# Swapping side chains on an antibody against a DUF2283 protein

The target is a DUF2283 domain-containing protein from a marine sediment metagenome: MKISYDTLAKAVYIELEKTRVAKTKEFAPEVFLDFDYKGELIGVELLNPGTLYLRKIAKTFHKPELARVHPRVIAEKAYV

The starting antibody Fv, numbered sequentially along each chain: VH: QVQLVQSGAEVKKPGASVKLSCKASGYTFTDSYMHWVRQAPGQSLEWLGWIDPEDGDTQYSQKFQDRVTITRDTSARTSYMELSSLRSGDTAVYFCARNHKNFKPNYLAYWGKGTLVTVSS VL: DIQMTQSPDSLAVSLGERATINCKSSQSLLNSDIRRNYLAWYQQKPGQPPKVLIYWASSRQSGVPDRFSASGSGTDFTLTISSLQAADVAVYYCHQSYSNSWTFGQGTKVEIK

A model of the two together, with the target as the first chain:
Amino acid sequence: MKISYDTLAKAVYIELEKTRVAKTKEFAPEVFLDFDYKGELIGVELLNPGTLYLRKIAKTFHKPELARVHPRVIAEKAYV
Amino acid sequence: QVQLVQSGAEVKKPGASVKLSCKASGYTFTDSYMHWVRQAPGQSLEWLGWIDPEDGDTQYSQKFQDRVTITRDTSARTSYMELSSLRSGDTAVYFCARNHKNFKPNYLAYWGKGTLVTVSS
Amino acid sequence: DIQMTQSPDSLAVSLGERATINCKSSQSLLNSDIRRNYLAWYQQKPGQPPKVLIYWASSRQSGVPDRFSASGSGTDFTLTISSLQAADVAVYYCHQSYSNSWTFGQGTKVEIK
């Protein structure tokens, strides 16, 4: 799992798999899910980030590593 | 901190080529597209193209596709833009800019300072 | 390539008055998967690279003053400066990132009347 930060854009990308994005879906306001062609969740983007949805996404898509991302780490990195 | 450091100003004659460089630091070079954008004095911004530094894949604007070549050297974290068959209308400031490949708003937040290319006889 | 046309080419507005800039694209910029328009507005001052103000047609970038707002969808977009200040003298560009081949509008120069 790789986390990328864009401090000017206030965006966080969580890469679960390094594969081609086939489809993107807005899960909640400013929370975007990237899927591969098999329908597997491969990435999560948070704009103006919070971790409220990460635990729900982790459970829904069976990606427990998302539940271990701490809110403070996300907020510090995204908002500088 | 993200930095894009561009090569110095160039003076060229019509018919020549120019190759400009943009060295990146402060991020994983292969995670972002590198874009090239130019602006002639007093004129509009013109997008030239982008490169995916991971595999070298490119996309060029229709206007420039016959004259522009964008490349990269991943070990040097550097992108290059070459413009051939120069003419006086190619006098401009040439910017590099980057955005994260997965960035959904898909705008350019990070820009180099630009390189002036002057084409004169 | 998608054509981006701005109007007017230049605009003179008194301090404290409203400035309005229009942008039209040759095809829709609306992405149906995420229901967002891939349209951004940039401000450029002399000797500087462009700075993004608005993304997705209406979302204000962090640190951009509230007097900047934008609206529109599909092919017609508007940037509004509700009360022009001296610091707002610049050239403004609309920009599409809907296609793989990006384009800017021709720019609108905003001056104080």

All structures here are predicted, and every effect on binding is a computed judgment of the modelled interface rather than a measurement.

## 1. H:D31L + H:P105Y

H: and L: mark the antibody's heavy and light chains; target residues have no prefix. H:D31 in CDR-H1 forms a salt bridge with K2, and H:P105 in CDR-H3 rests against L47.

The modelled interface deteriorates sharply, leaving no reliable pose. Leucine cannot pair with lysine's charge, and tyrosine may be too bulky for the proline's spot.

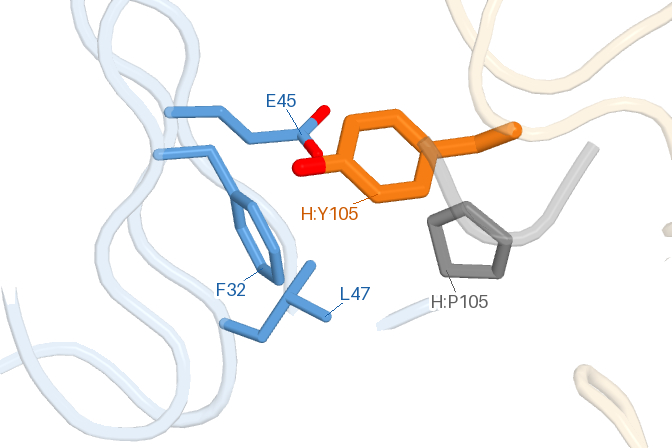
H:P105Y overlaid on the earlier pose near F32, E45 and L47, with the old side chain gray, the new one orange and target residues blue. Each close-up shows one of several predicted models, with close polar atoms joined by dashes; the text goes by what most predictions agree on, which may be fewer bonds.

## 2. H:N102W + H:Y107D + H:Y110D

Within CDR-H3, H:N102 lies against Y13 and H:Y107 grazes A9. H:Y110 contacts D6 and L8, hydrogen bonding to D6 and the L8 backbone.

This mutant is expected to be a far weaker binder and finds no dependable placement. Two new carboxylates near the acidic D6 are a plausible cause, as is tryptophan's bulk.

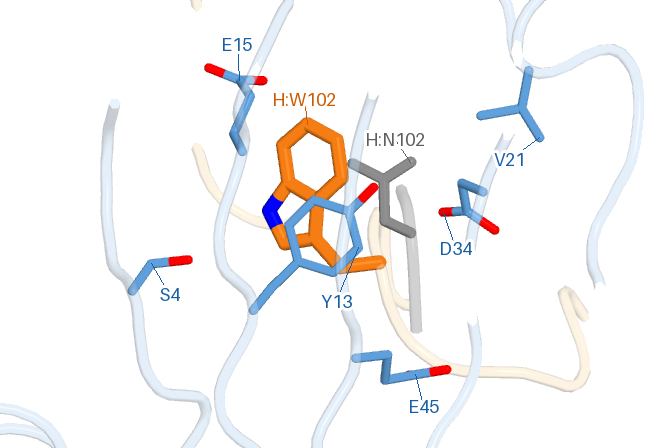
H:N102W with S4, Y13, E15 and E45.

## 3. H:D31S + L:D33Y

H:D31 pairs with K2, while L:D33 in CDR-L1 only brushes K23 and T24.

The swaps are predicted to destabilize the complex severely, and the antibody's position becomes uncertain. Both remove a negative charge near a target lysine, which may be the cost.

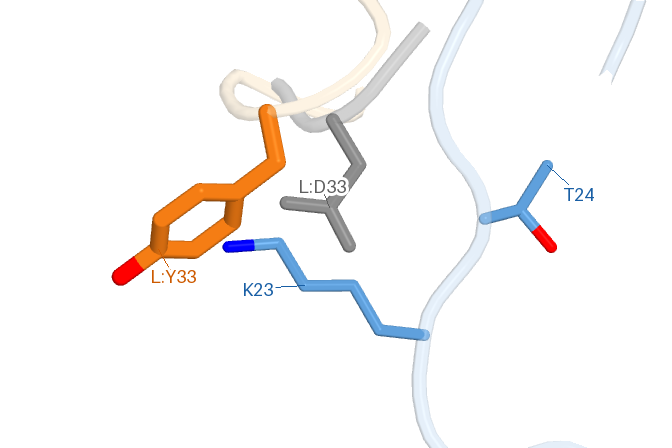
L:D33Y overlaid on the earlier pose beside K23 and T24.

## 4. H:N102T + H:F103L + H:Y107M

H:N102 touches Y13, H:F103 sits on A9 and A11, and H:Y107 just reaches A9.

Predicted binding diminishes greatly, with no clear pose. Alanines offer little side chain to grip, so losing two broad rings may leave this patch poorly covered.

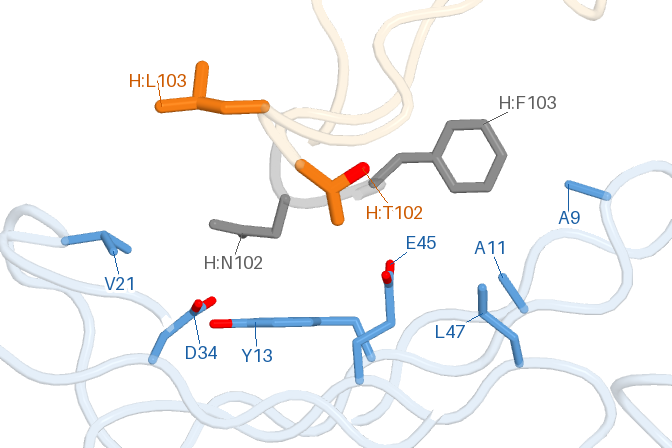
H:F103L and H:N102T overlaid on the earlier pose near A9, A11 and Y13.

## 5. H:E54Y + L:R36Y

Both old residues form salt bridges: H:E54 in CDR-H2 with K18, and L:R36 in CDR-L1 with E26.

The modelled interface deteriorates badly and no trustworthy arrangement emerges. Neutral tyrosines probably cannot replace these two charge pairs.

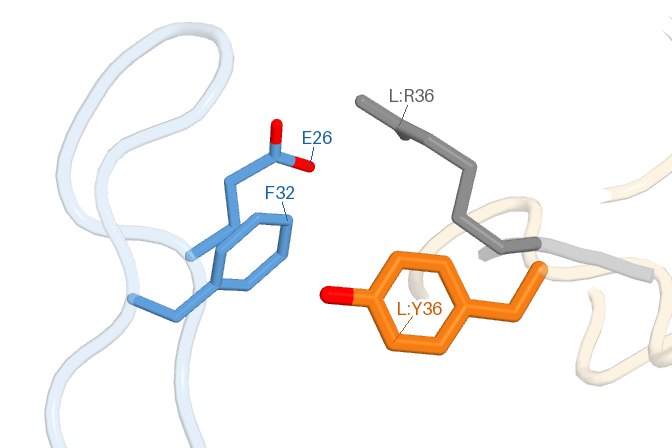
L:R36Y overlaid on the earlier pose beside E26 and F32.

## 6. H:K104I + L:W56Y

H:K104 lies along T24, F32 and E45, forms a salt bridge with D34 and makes a backbone hydrogen bond to E45. L:W56 in CDR-L2 covers F32 and L47.

A much weaker binder is expected, without a settled pose. Isoleucine lacks lysine's reach and charge, and tyrosine offers less hydrophobic surface than tryptophan; either could matter.

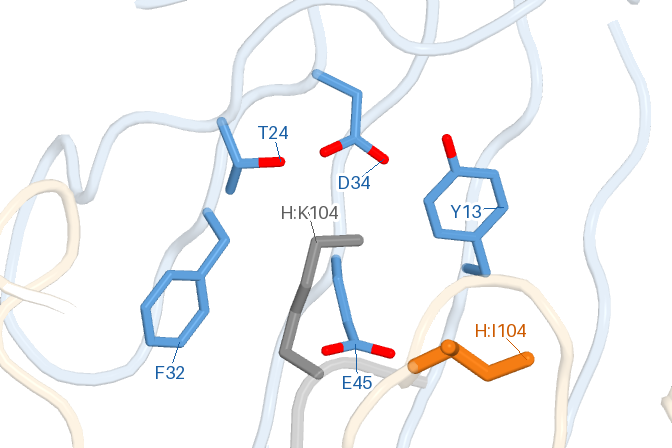
H:K104I overlaid on the earlier pose among T24, F32, D34 and E45.

## 7. H:P105R + L:I34F

H:P105 meets L47, and L:I34 in CDR-L1 nestles against T24 and F32.

This pair is predicted to diminish binding heavily, and no convincing pose results. Both replacements are larger, so crowding around F32 and L47 is one possibility.

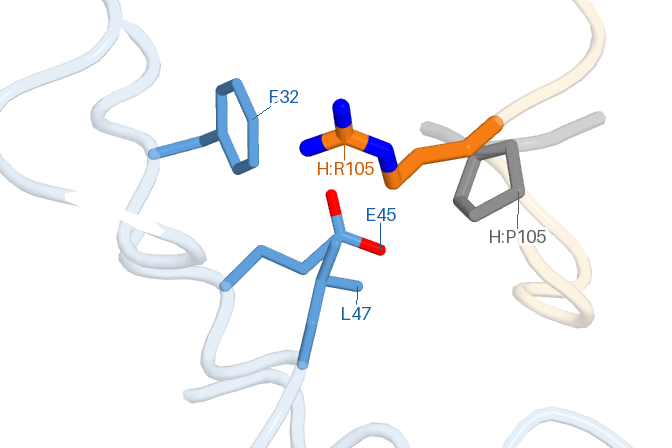
H:P105R with F32, E45 and L47.

## 8. L:Y38L + L:Y98L

Neither L:Y38 in CDR-L1 nor L:Y98 in CDR-L3 makes steady contact with the target.

The modelled interface improves, and this becomes the best design so far. The leucines make no steady contact either, but H:D31 gains a hydrogen bond to S4. The benefit may come indirectly from how the loops settle; the contacts do not really explain it.

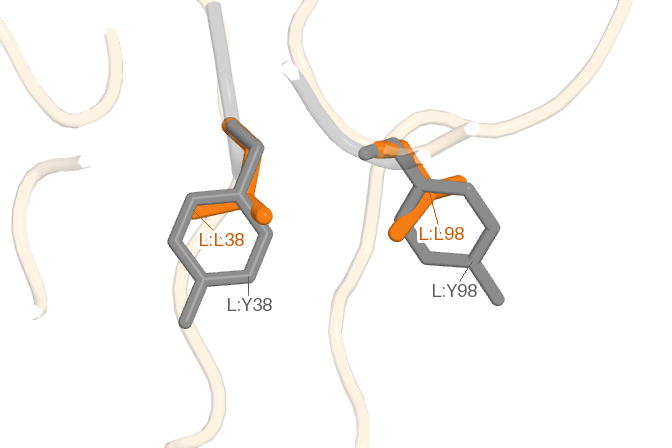
L:Y38L and L:Y98L, with no target residue close enough to draw.

## 9. H:Y107D + H:Y110D

H:Y107 skims A9, while H:Y110 packs against and hydrogen bonds with both D6 and L8.

The complex is predicted to be strongly destabilized, with no reliable pose. These two swaps are therefore damaging even without the tryptophan of mutant 2, probably because they trade ring packing for repulsion from D6.

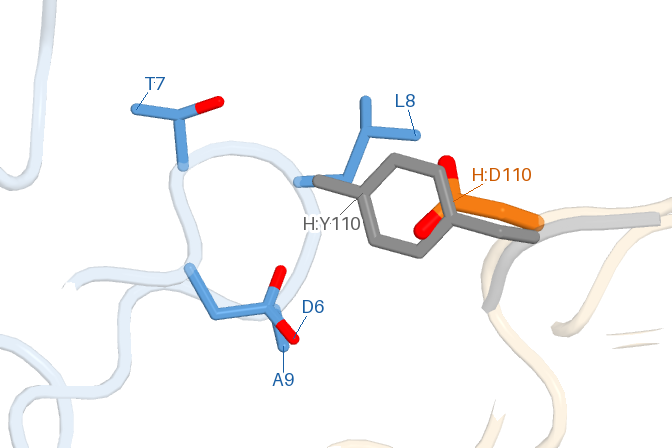
H:Y110D overlaid on the earlier pose beside D6, T7, L8 and A9.

## 10. H:S32Y + H:P105Q + L:N100S

H:P105 leans on L47. H:S32 in CDR-H1 and L:N100 in CDR-L3 have no consistent target partner.

The trio is predicted to boost binding, and all three swaps are carried forward. H:Y32 hydrogen bonds to D6, H:Q105 keeps L47 and adds a hydrogen bond to E45, and L:S100 stays out of contact. H:F103 spreads onto D6, Y13 and E45, while H:Y110 loses D6 and its bond to the L8 backbone. Neutral hydrogen bond donors plausibly suit these acids, though no single swap can take the credit.

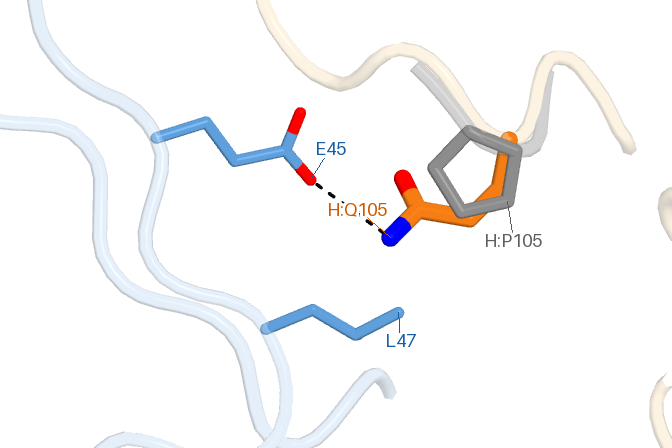
H:P105Q with E45 and L47.

## 11. H:Y32L + H:H100R

H:Y32 hydrogen bonds to D6, and H:H100 in CDR-H3 rests on Y13.

Against the best design so far, the modelled interface deteriorates greatly. H:R100 contacts A11 and forms salt bridges with D6 and E45, and new bridges appear to K2 and K18. However, H:L32 has no steady contact, H:F103 loses D6, H:Q105 loses its bond to E45 and L:Y55 leaves L47. Arginine may be displacing better-fitting partners of the two acids.

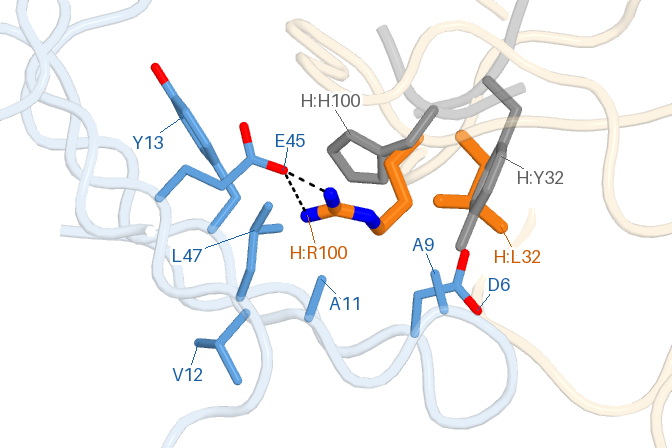
H:H100R and H:Y32L with D6, A11, Y13 and E45.

## 12. H:D31N + H:K104F

H:D31 pairs with K2. H:K104 pairs with D34, lies on T24 and F32 and keeps its backbone bond to E45.

This mutant is expected to bind far more weakly, and its placement is uncertain. Asparagine preserves aspartate's shape and phenylalanine can pack, but both salt bridges become impossible, which is the likely problem.

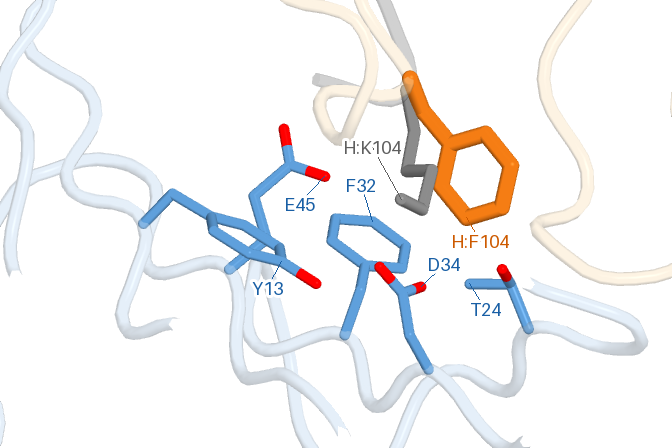
H:K104F with T24, F32, D34 and E45.

## 13. H:Y32R + H:F103I

H:Y32 bonds to D6, while H:F103 spans D6, A9, A11, V12, Y13 and E45.

The swaps are predicted to destabilize the complex substantially. H:R32 bonds to the Y5 backbone instead of D6, H:I103 no longer reaches V12 or Y13, and H:Q105 loses its bond to E45. A short, branched side chain seems a poor substitute for a flat ring across these strands.

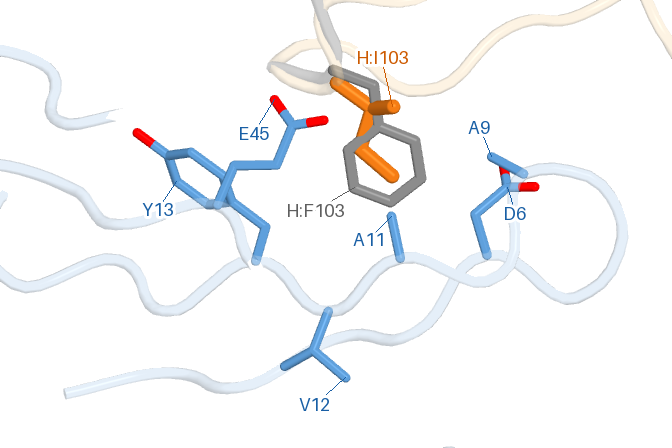
H:F103I with D6, A11, V12, Y13 and E45.

## 14. H:N102L + L:Y55D

H:N102 contacts Y13, and the framework residue L:Y55 touches L47.

A stronger binder is expected, making this the best design so far. H:L102 packs against both Y13 and E15, while L:D55 has no steady partner. H:F103 trades A9 for S4 and Y5, and H:K104 regains packing on E45, although H:Y32 and H:R98 lose their polar links to D6. Leucine may suit the tyrosine ring and seat CDR-H3 better, but its effect cannot be separated from the framework swap.

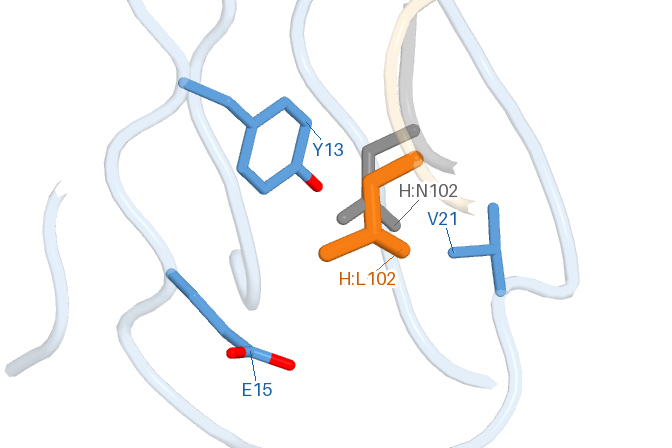
H:N102L with Y13, E15 and V21.

## 15. L:D33A + L:I34K

L:D33 lightly touches T24, K25 and E26, and L:I34 sits against F32.

Binding is predicted to diminish steeply, with no credible pose remaining. A charge may be unwelcome beside F32, and removing the aspartate makes an already arginine-rich loop still more positive near K25.

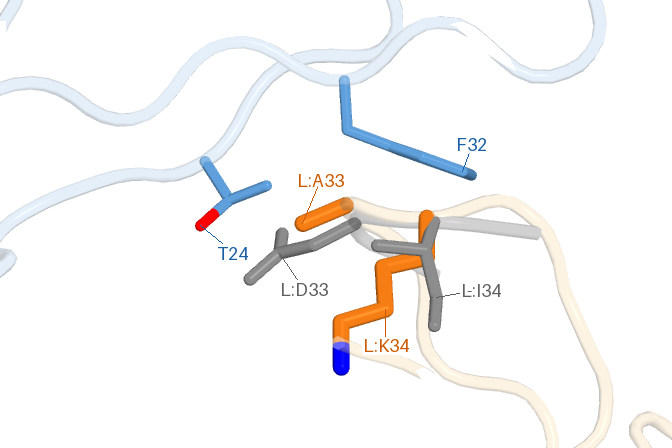
L:I34K and L:D33A with T24 and F32.

## 16. H:F103Y + L:S62Y

H:F103 covers S4, Y5, D6, A11, V12, Y13 and E45. L:S62 in CDR-L2 touches L8 and shares a backbone hydrogen bond with it.

The modelled interface deteriorates by a wide margin. H:Y103 hydrogen bonds to S4 and the backbones of S4, Y5, D6 and Y13, but its packing narrows. L:Y62 contacts L8 and K10 without the backbone bond, and H:Y107 loses its bond to D6 and its packing on A9. The added bulk may disturb a close fit more than the new bonds can repay.

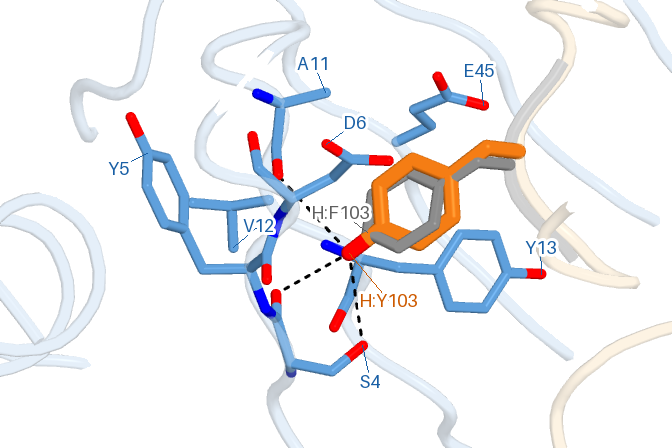
H:F103Y with S4, Y5, D6 and Y13.

## 17. H:F103L + L:R35K

H:F103 has the same broad footprint, and L:R35 in CDR-L1 forms a salt bridge with E26.

This mutant is expected to be a weaker binder. H:L103 gives up S4, Y5 and V12, and L:K35 has no steady hold on E26. H:Y32 and H:R98 return to D6 and H:H100 bonds to S4, but H:Y107 loses contacts with D6, L8 and A9. Leucine probably covers too little, and lysine may hold glutamate less well than arginine's wider head does.

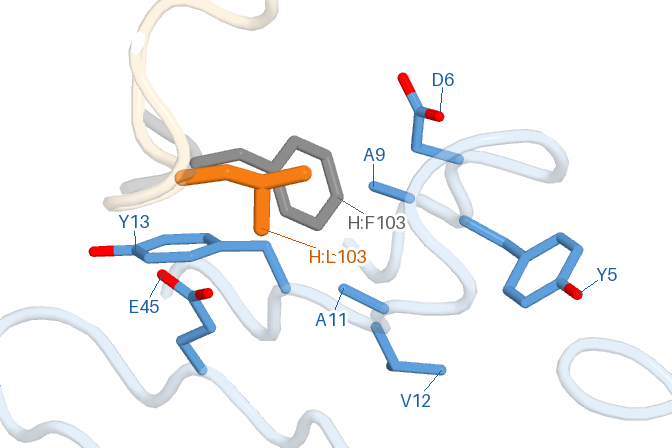
H:F103L with Y5, D6, A11, V12 and Y13.

## What this target wants

The best design overall is mutant 14, carrying H:S32Y + H:N102L + H:P105Q + L:Y38L + L:Y55D + L:Y98L + L:N100S. Its interface is modelled with confidence, and it is predicted to bind far better than the start.

Its sequence: VH: QVQLVQSGAEVKKPGASVKLSCKASGYTFTDYYMHWVRQAPGQSLEWLGWIDPEDGDTQYSQKFQDRVTITRDTSARTSYMELSSLRSGDTAVYFCARNHKLFKQNYLAYWGKGTLVTVSS VL: DIQMTQSPDSLAVSLGERATINCKSSQSLLNSDIRRNLLAWYQQKPGQPPKVLIDWASSRQSGVPDRFSASGSGTDFTLTISSLQAADVAVYYCHQSLSSSWTFGQGTKVEIK

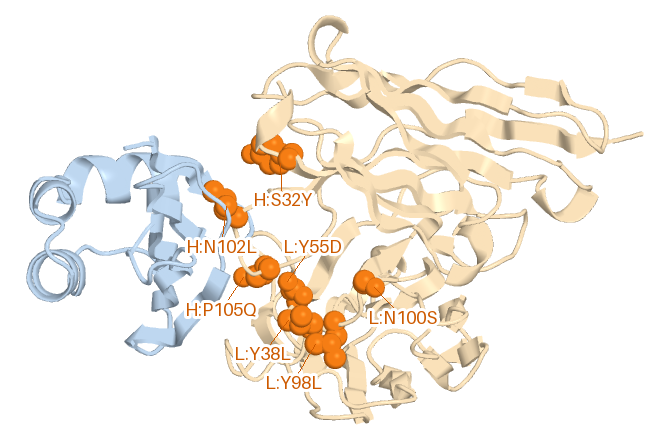
The final complex, with the target pale blue, the antibody pale orange and the changed side chains as orange spheres.

Because swaps always came in groups, preferences at single positions are inferences. The predictions favor a CDR-H3 that lies closely on the target's strands: phenylalanine at H:103 across S4 to D6 and A11 to Y13, leucine at H:102 against Y13 and E15, and lysine at H:104 reaching D34 and E45. Tyrosine at H:107 serves D6, L8 and A9. Glutamine is accommodated at H:105, whereas mutants with tyrosine or arginine there fare poorly.

Around that core, they favor hydrophobic L:I34 and L:W56 on F32, with the tryptophan also covering L47, and a small L:S62 against L8. Charges should complement the target: H:D31 for K2, H:E54 for K18, and L:R35 and L:R36 for E26.

The predictions argue against neutralizing those charge pairs, putting aspartates at H:107 and H:110 near D6, or replacing H:F103, even with tyrosine. Extra salt bridges and hydrogen bonds do not appear to compensate for disturbing the central packing.